A nanobody against a Caudoviricetes single-stranded DNA binding protein

A protein surface that mixes oily, polar and charged groups poses a double problem: a partner must cover the nonpolar parts while compensating the polar ones for the water they lose. Here that surface belongs to a single-stranded DNA binding protein from Caudoviricetes, and the binder is a nanobody with recognition loops CDR1, CDR2 and CDR3. All structures and binding effects are computed, not measured.

Target sequence: MKQSRASRHTRVFDKLNPNWNDRERWRNAMFVQGAEDAANHILQTRGYISLNEALKLLGFEKDRFGDMVGWVRDSEDGVGYIEFGVWANGFPEGRDWIRGKVAFKALYFNVDRSDTPLPTRIRKMKEEGKL

Starting nanobody: QLQLVESGGGLVQAGGSMRLSCAASRNVNIYVAGWHRQAPGKQRELVAKIRDSFIIYADSVKGRFTISRDNTKNTVYLQMNSLKVEDTAVYYCAALVLDPYGIYWGQGTQVTVSS

Structure prediction before any mutation:
Amino acid sequence: MKQSRASRHTRVFDKLNPNWNDRERWRNAMFVQGAEDAANHILQTRGYISLNEALKLLGFEKDRFGDMVGWVRDSEDGVGYIEFGVWANGFPEGRDWIRGKVAFKALYFNVDRSDTPLPTRIRKMKEEGKL
Amino acid sequence: QLQLVESGGGLVQAGGSMRLSCAASRNVNIYVAGWHRQAPGKQRELVAKIRDSFIIYADSVKGRFTISRDNTKNTVYLQMNSLKVEDTAVYYCAALVLDPYGIYWGQGTQVTVSS
């Protein structure tokens, strides 16, 4: 499978991940949704979350640049919520992984689209009183 | 087979209100539900999502839209107030259901906001 130009915004969730339940594969969607909800809670209460923090909730290793990208609440560079790609619809892949017919799911992270590093964005928001 | 059925869409003037409903075709255990929308030429985007008391809204609708659910009726609602032309889209409900396990989508309902 060819990696996309946004490869650091994707991860394959499968048996190599310690949270993957190979015996009860139906639980995997519940796990990912729970992690997504936890990430969204952090976004709404603290005001920001890095990609590496989201990866940690999912049990993935850090991305080398994952502290420099992520989400900020009320940002013009984002949509104000976090998705890990659980809601892929209408495609056999989405249906098959939920029902346990395939042993993986490619997760896609809708990190904010900004050329400004996340730490700089956080500092500016604090200076503006928005955090 | 389980279906989600949206209702309540239509034409409304800017500044108006509209309530969408999404009902499961039979009694099911909905783990999480949400509303998405797709405007012409744009990608489908999340509008609101609810799991128990956790509720998420897209920034574009915060303060104007309210998601809720009635567990006794297996129905999810989206109250849309202060509607803008930019809210014009096909609205889809979606739910992660525990039995039969899966993510289910409705067929969509058109919401058109005229100026």
């Amino acid at each position: 499978m060819k990696q996309s130009r946004a490869s650091r915004h994707t991860r394959v969730f499968d048996k190599l991940n310690p949270n993957w339940n190979d015996r009860e594969r139906w639980r995997n969607a519940m796990f990912v949704q729970g992690a997504e909800d936890a990430a969204n809670h952090i976004l709404q209460t603290r005001g920001y979350i890095s990609l590496n923090e989201a990866l940690k909730l999912l049990g993935f290793e850090k991305d080398r640049f994952g502290d420099m990208v992520g989400w900020v609440r009320d940002s013009e560079d984002g949509v104000g919520y976090i998705e890990f790609g659980v809601w892929a619809n209408g495609f056999p892949e989405g249906r098959d992984w939920i029902r346990g017919k395939v042993a993986f799911k490619a997760l896609y992270f809708n990190v904010d689209r900004s050329d400004t590093p996340l730490p700089t964005r956080i500092r500016k928001m604090k200076e503006e009183g928005k955090l | 087979q389980l279906q989600l059925v949206e209702s309540g869409g239509g034409l409304v003037q800017a500044g108006g209100s509209m309530r969408l409903s999404c009902a499961a075709s039979r009694n099911v255990n909905i783990y999480v539900a949400g509303w998405h929308r797709q405007a012409p030429g744009k990608q489908r985007e999340l509008v609101a999502k609810i799991r128990d008391s956790f509720i998420i809204y897209a920034d574009s609708v915060k303060g104007r839209f309210t998601i809720s659910r009635d567990n006794t009726k297996n129905t999810v609602y989206l109250q849309m107030n202060s509607l803008k032309v930019e809210d014009t889209a096909v609205y889809y409900c979606a739910a992660l259901v525990l039995d039969p396990y899966g993510i289910y989508w409705g067929q969509g309902t058109q919401v058109t906001v005229s100026s």

Each variant carries mutations in the working design, meaning the best binder so far.

1. The variant has phenylalanine in place of Ala95, in CDR3. The starting design has no reliable placement on the target, so the alanine has no assignable partners. With this mutation, the binder is predicted to bind less tightly. It still finds no definite position, leaving the loss unexplained, and alanine stays.

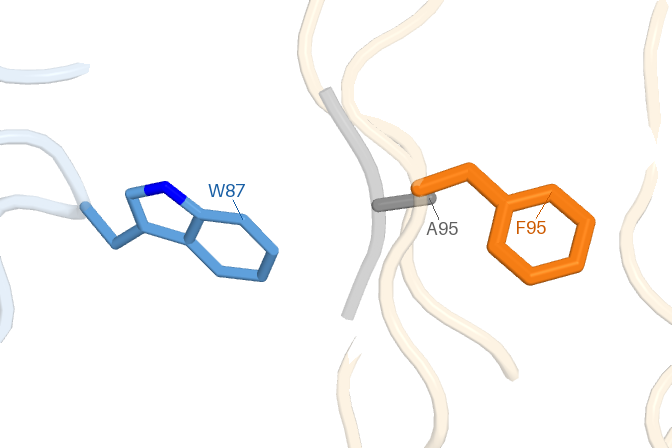
Phenylalanine (orange) in place of Ala95 (gray), with target Trp87 (blue). These views use one predicted model apiece and draw its polar contacts as dashes; only those that persist from model to model count as bonds in the text.

2. Tryptophan stands in place of Ala58, a CDR2 residue whose partners are likewise unknown. The computed binding call is a loss. No dependable complex emerges to suggest why, and the starting design is kept.

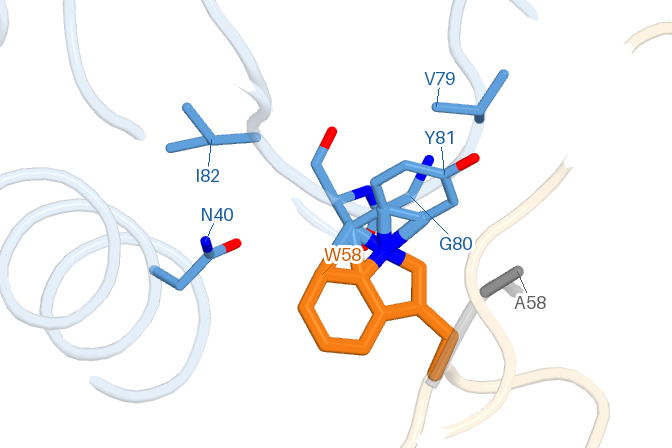
Tryptophan in place of Ala58, with target Asn40, Val79 and Tyr81.

3. Tyrosine goes in place of Leu96, in CDR3, again with no established contacts. The predicted effect on binding, judged against the working design, is a reduction. The binder's placement remains uncertain, and the mutation is dropped.

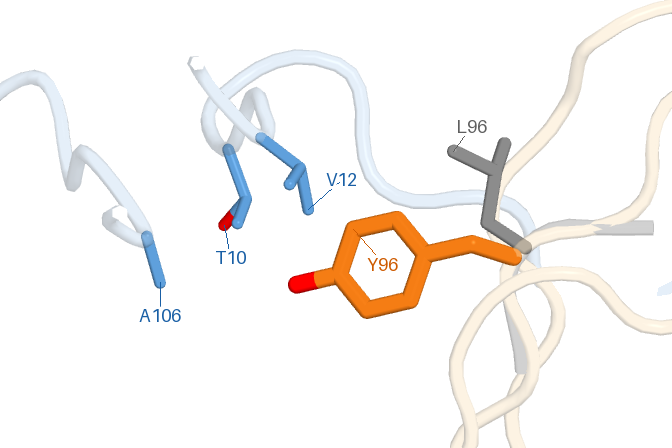
Tyrosine in place of Leu96, with target Thr10, Val12 and Ala106, the old binder overlaid on the new pose.

4. The same position receives serine in place of Leu96. With serine, the binder is predicted to bind more tightly, and this becomes the working design. A defined complex appears, in which Ser96 hydrogen-bonds to target Gln33. Pairing a hydroxyl with this helix residue may help settle the loop.

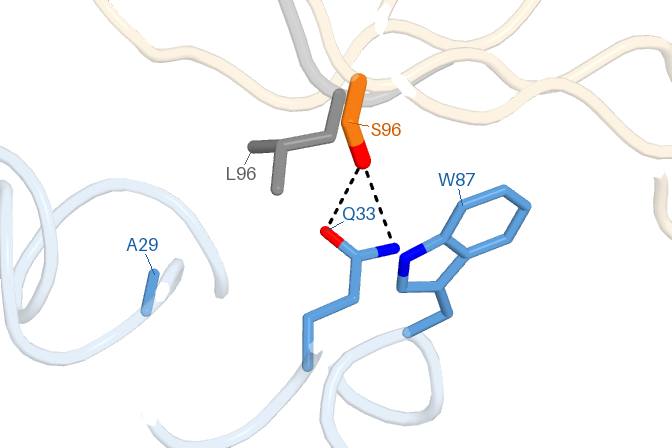
Serine in place of Leu96, with target Ala29, Gln33 and Trp87.

5. The variant combines asparagine in place of Val32, threonine in place of Phe54 and leucine in place of Ala94. Val32, in CDR1, touches target Gln33 and Trp87; Phe54, in CDR2, lies against target Asn40, His41 and Gln44; Ala94, in CDR3, also meets Trp87. The computed call is a large loss, and the set is discarded. The defined complex disappears, perhaps through disturbed packing around Trp87, though no single mutation can be blamed.

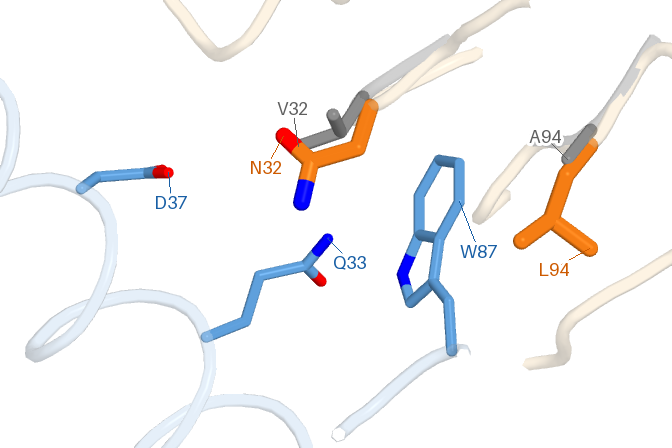
Asparagine in place of Val32 and leucine in place of Ala94, overlaid on the earlier pose with target Gln33, Asp37 and Trp87.

6. Leucine in place of Val32 accompanies threonine in place of Tyr101. The valine touches target Gln33 and Trp87, while the CDR3 tyrosine covers target Trp26, Ala29, Met30 and Ile98 and hydrogen-bonds to Gln33. The predicted effect on binding is a large reduction, so neither is kept. No reliable placement survives; crowding at position 32 or removal of the ring could be responsible.

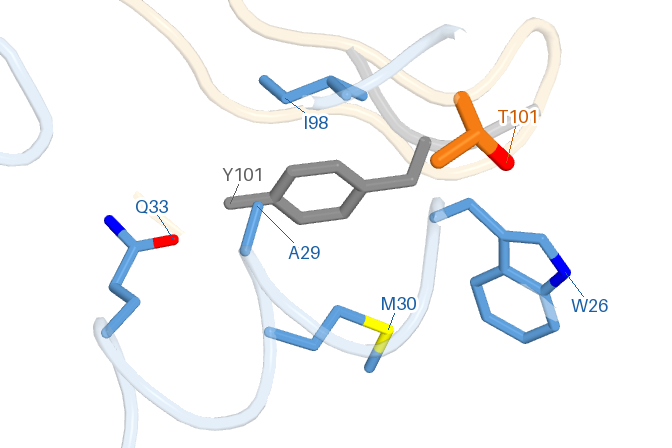
Threonine in place of Tyr101, overlaid on the earlier pose with target Trp26, Met30, Gln33 and Ile98.

7. Aspartate goes in place of Lys49, a CDR2 residue that forms a salt bridge with target Glu36 and rests against Trp87. With aspartate, the binder is predicted to bind far less tightly, and lysine stays. The complex becomes uncertain, plausibly because a short acid would repel Glu36 and lacks lysine's long hydrocarbon stem for covering the ring.

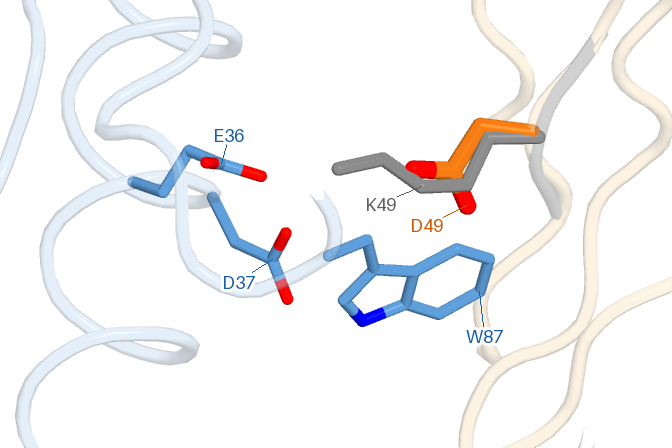
Aspartate in place of Lys49, overlaid on the earlier pose with target Glu36, Asp37 and Trp87.

8. The variant has leucine in place of Arg51, the CDR2 salt-bridge partner of target Asp37, and tryptophan in place of Ser96, which bonds to target Gln33. The computed call is a large gain, and both mutations enter the working design. Leu51 touches Asp37 without pairing charges, while Trp96 spans target Ala29, Met30, Gln33, Val86, Trp87 and Ile98. Nearby, binder Tyr31 gains contact with target Met30 as binder Leu98 loses it. Burial of the broad indole ring on this mostly nonpolar patch is a likely contributor, although the two mutations are not tested separately.

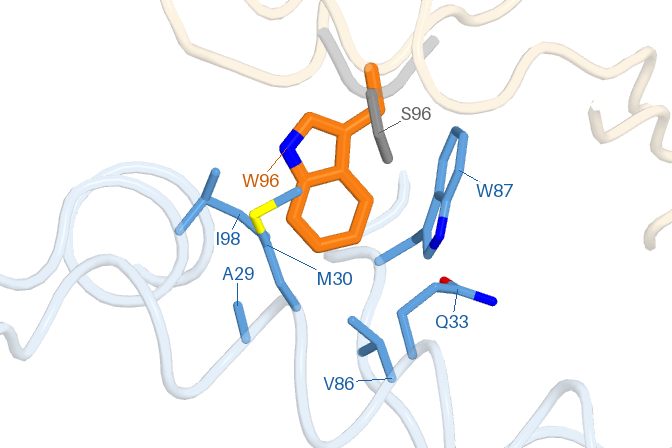
Tryptophan in place of Ser96, with target Ala29, Met30, Gln33, Val86, Trp87 and Ile98.

9. Serine stands in place of Val32, which now leans on target Trp87. The predicted effect on binding is a large reduction, and valine stays. This mutation alone leaves the binder without a dependable position, suggesting that the target's ring needs a nonpolar neighbor here.

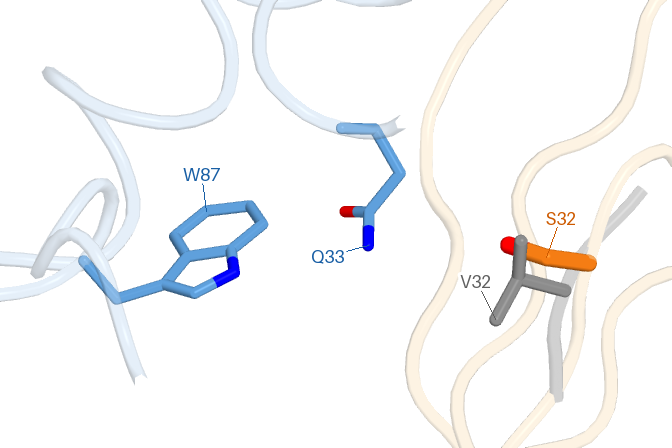
Serine in place of Val32, with target Gln33 and Trp87.

10. Serine in place of Val32 comes with arginine in place of Leu51 and leucine in place of Phe54. The old residues touch, respectively, target Trp87, Asp37 and the helical stretch of Asn40, His41 and Gln44. With these mutations, the binder is predicted to bind far less tightly, and none is retained. No clear complex forms. Serine alone could account for that, so little is learned about the others.

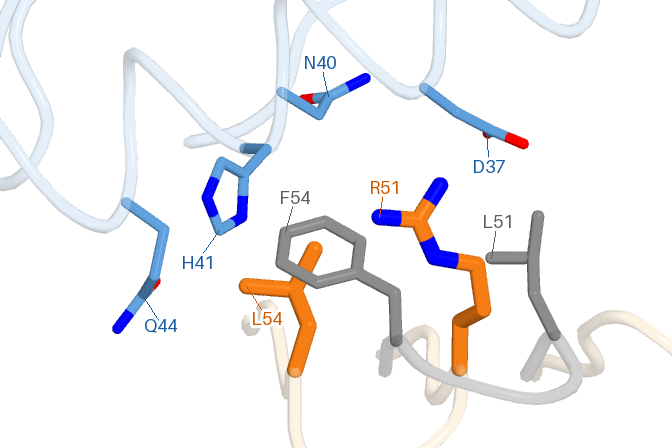
Leucine in place of Phe54 and arginine in place of Leu51, with target Asp37, Asn40, His41 and Gln44.

11. Glutamate goes in place of Ile55, in CDR2, whose backbone hydrogen-bonds to target Gln44. The computed call is essentially no change, and isoleucine stays. Glu55 makes no lasting contact with the target, so both that bond and this side chain seem to matter little.

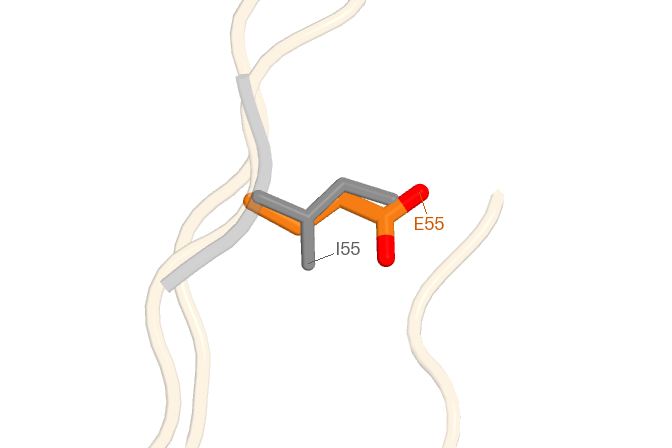
Glutamate in place of Ile55, with no target residue near enough to draw.

12. The variant has arginine in place of Tyr31, valine in place of Ile56 and tryptophan in place of Tyr104. Tyr31 meets target Met30 and Gln33, Ile56 lies against target Asn40 and Tyr81, and Tyr104 only grazes target Arg99. The predicted effect on binding is a large reduction, and the set is dropped. The placement becomes uncertain, and with all three loops altered the cause is unresolved.

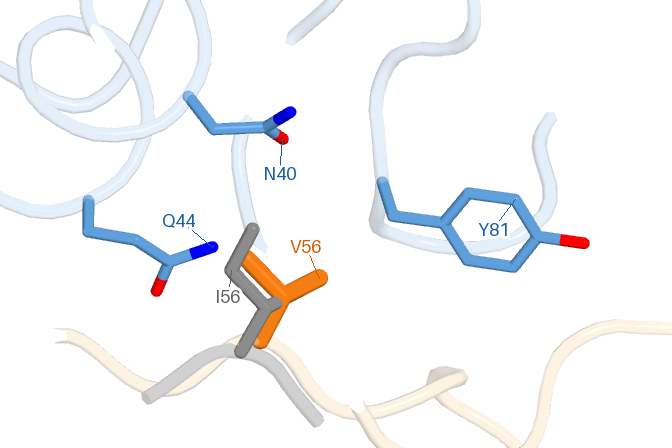
Valine in place of Ile56, with target Asn40, Gln44 and Tyr81.

13. Valine stands in place of Trp96, which covers the patch around target Met30, Trp87 and Ile98. With valine, the binder is predicted to bind far less tightly, so tryptophan stays. The defined complex is lost, isolating the importance of Trp96. Since leucine and tyrosine give no clear complex in the starting background and serine does, the indole's particular fit probably matters more than oiliness or bulk alone.

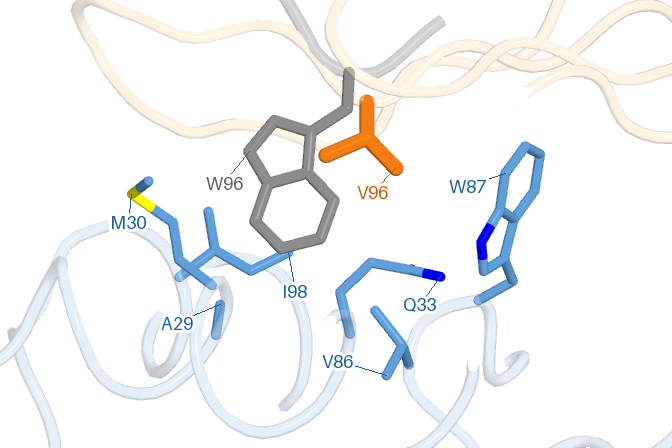
Valine in place of Trp96, with target Ala29, Met30, Gln33, Val86, Trp87 and Ile98.

14. The variant has arginine in place of Leu51, aspartate in place of Ser53 and arginine in place of Tyr101. Leu51 touches target Asp37, Ser53 has no regular partner, and Tyr101 contacts target Trp26, Met30, Ile98 and Arg99. The computed call is a gain, and all three are carried forward. Arg51 restores the salt bridge to Asp37, while Asp53 remains unengaged. Arg101 lies along target Trp26, Ile98 and Arg99, keeping a backbone hydrogen bond to Arg99 but giving up the Met30 contact and a hydrogen bond to Trp26. The renewed charge pair may help while arginine's stem partly replaces the ring, but the credit cannot be divided.

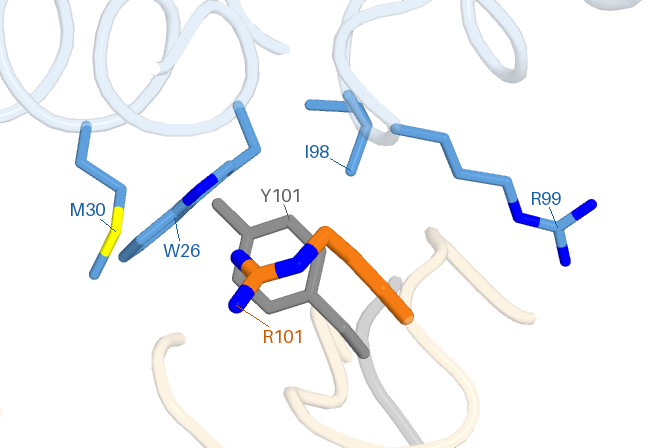
Arginine in place of Tyr101, with target Trp26, Met30, Ile98 and Arg99.

15. Serine in place of Val32, which again touches both Gln33 and Trp87 of the target, joins glycine in place of the unengaged Asp53. The predicted effect on binding is a large reduction, and both are rejected. The binder has no settled position, as with serine alone, so glycine's share is unknown.

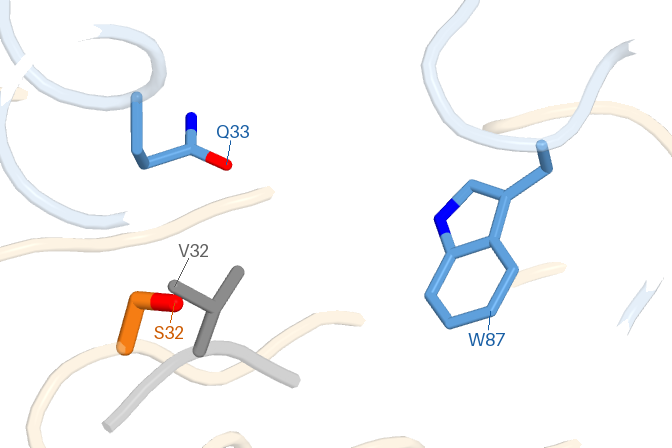
Serine in place of Val32, with target Gln33 and Trp87.

16. CDR1 receives methionine in place of Tyr31, which rests on target Met30, and aspartate in place of Ala33, which just brushes target Trp87. With this pair, the binder is predicted to bind far less tightly, and the working design stands. No reliable complex remains. A charge beside the target's indole or loss of the tyrosine's packing could explain it.

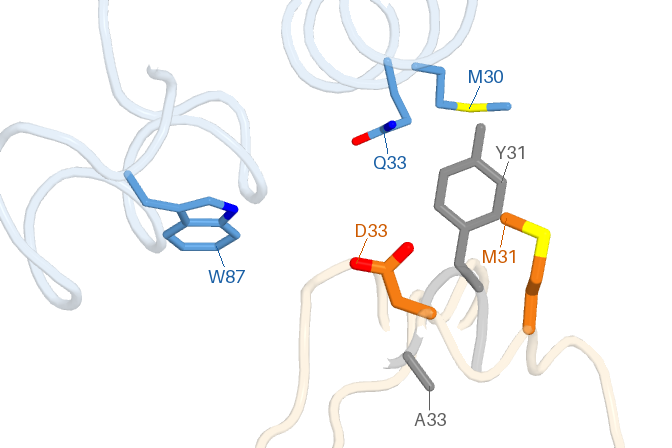
Methionine in place of Tyr31 and aspartate in place of Ala33, with target Met30, Gln33 and Trp87.

The best design overall is variant 14, which differs from the start by Asp53, Trp96 and Arg101. It is predicted to bind far better than the start, through a confidently modelled interface.

Final sequence: QLQLVESGGGLVQAGGSMRLSCAASRNVNIYVAGWHRQAPGKQRELVAKIRDDFIIYADSVKGRFTISRDNTKNTVYLQMNSLKVEDTAVYYCAAWVLDPRGIYWGQGTQVTVSS

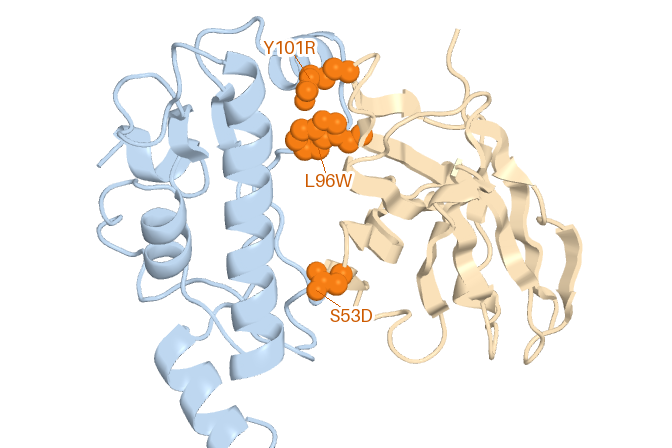
The final complex, with the target pale blue, the binder pale orange and side chains that differ from the start as orange spheres.

The predictions favor a nonpolar center built around target Trp87: tryptophan at binder position 96 and valine at 32, with binder Ala94 and Ile103 alongside. Next to it they favor positive charges, with binder Lys49 facing target Glu36 and, less certainly, Arg51 facing target Asp37. At binder position 101, a large side chain, tyrosine or arginine, covers target Trp26 and Ile98. Further modelled contacts, of unestablished weight, place binder Leu46, Ile56 and Ala58 around target Tyr81 and pair binder Lys62 with target Asp74. Binder position 55 appears tolerant.

The predictions most clearly disfavor serine at binder position 32, an acid at 49 and valine in place of Trp96. Replacing binder Tyr31, shrinking Phe54 or Ile56, charging Ala33 and enlarging Ala94 also warrant caution, though each fares poorly only in tests that include other mutations.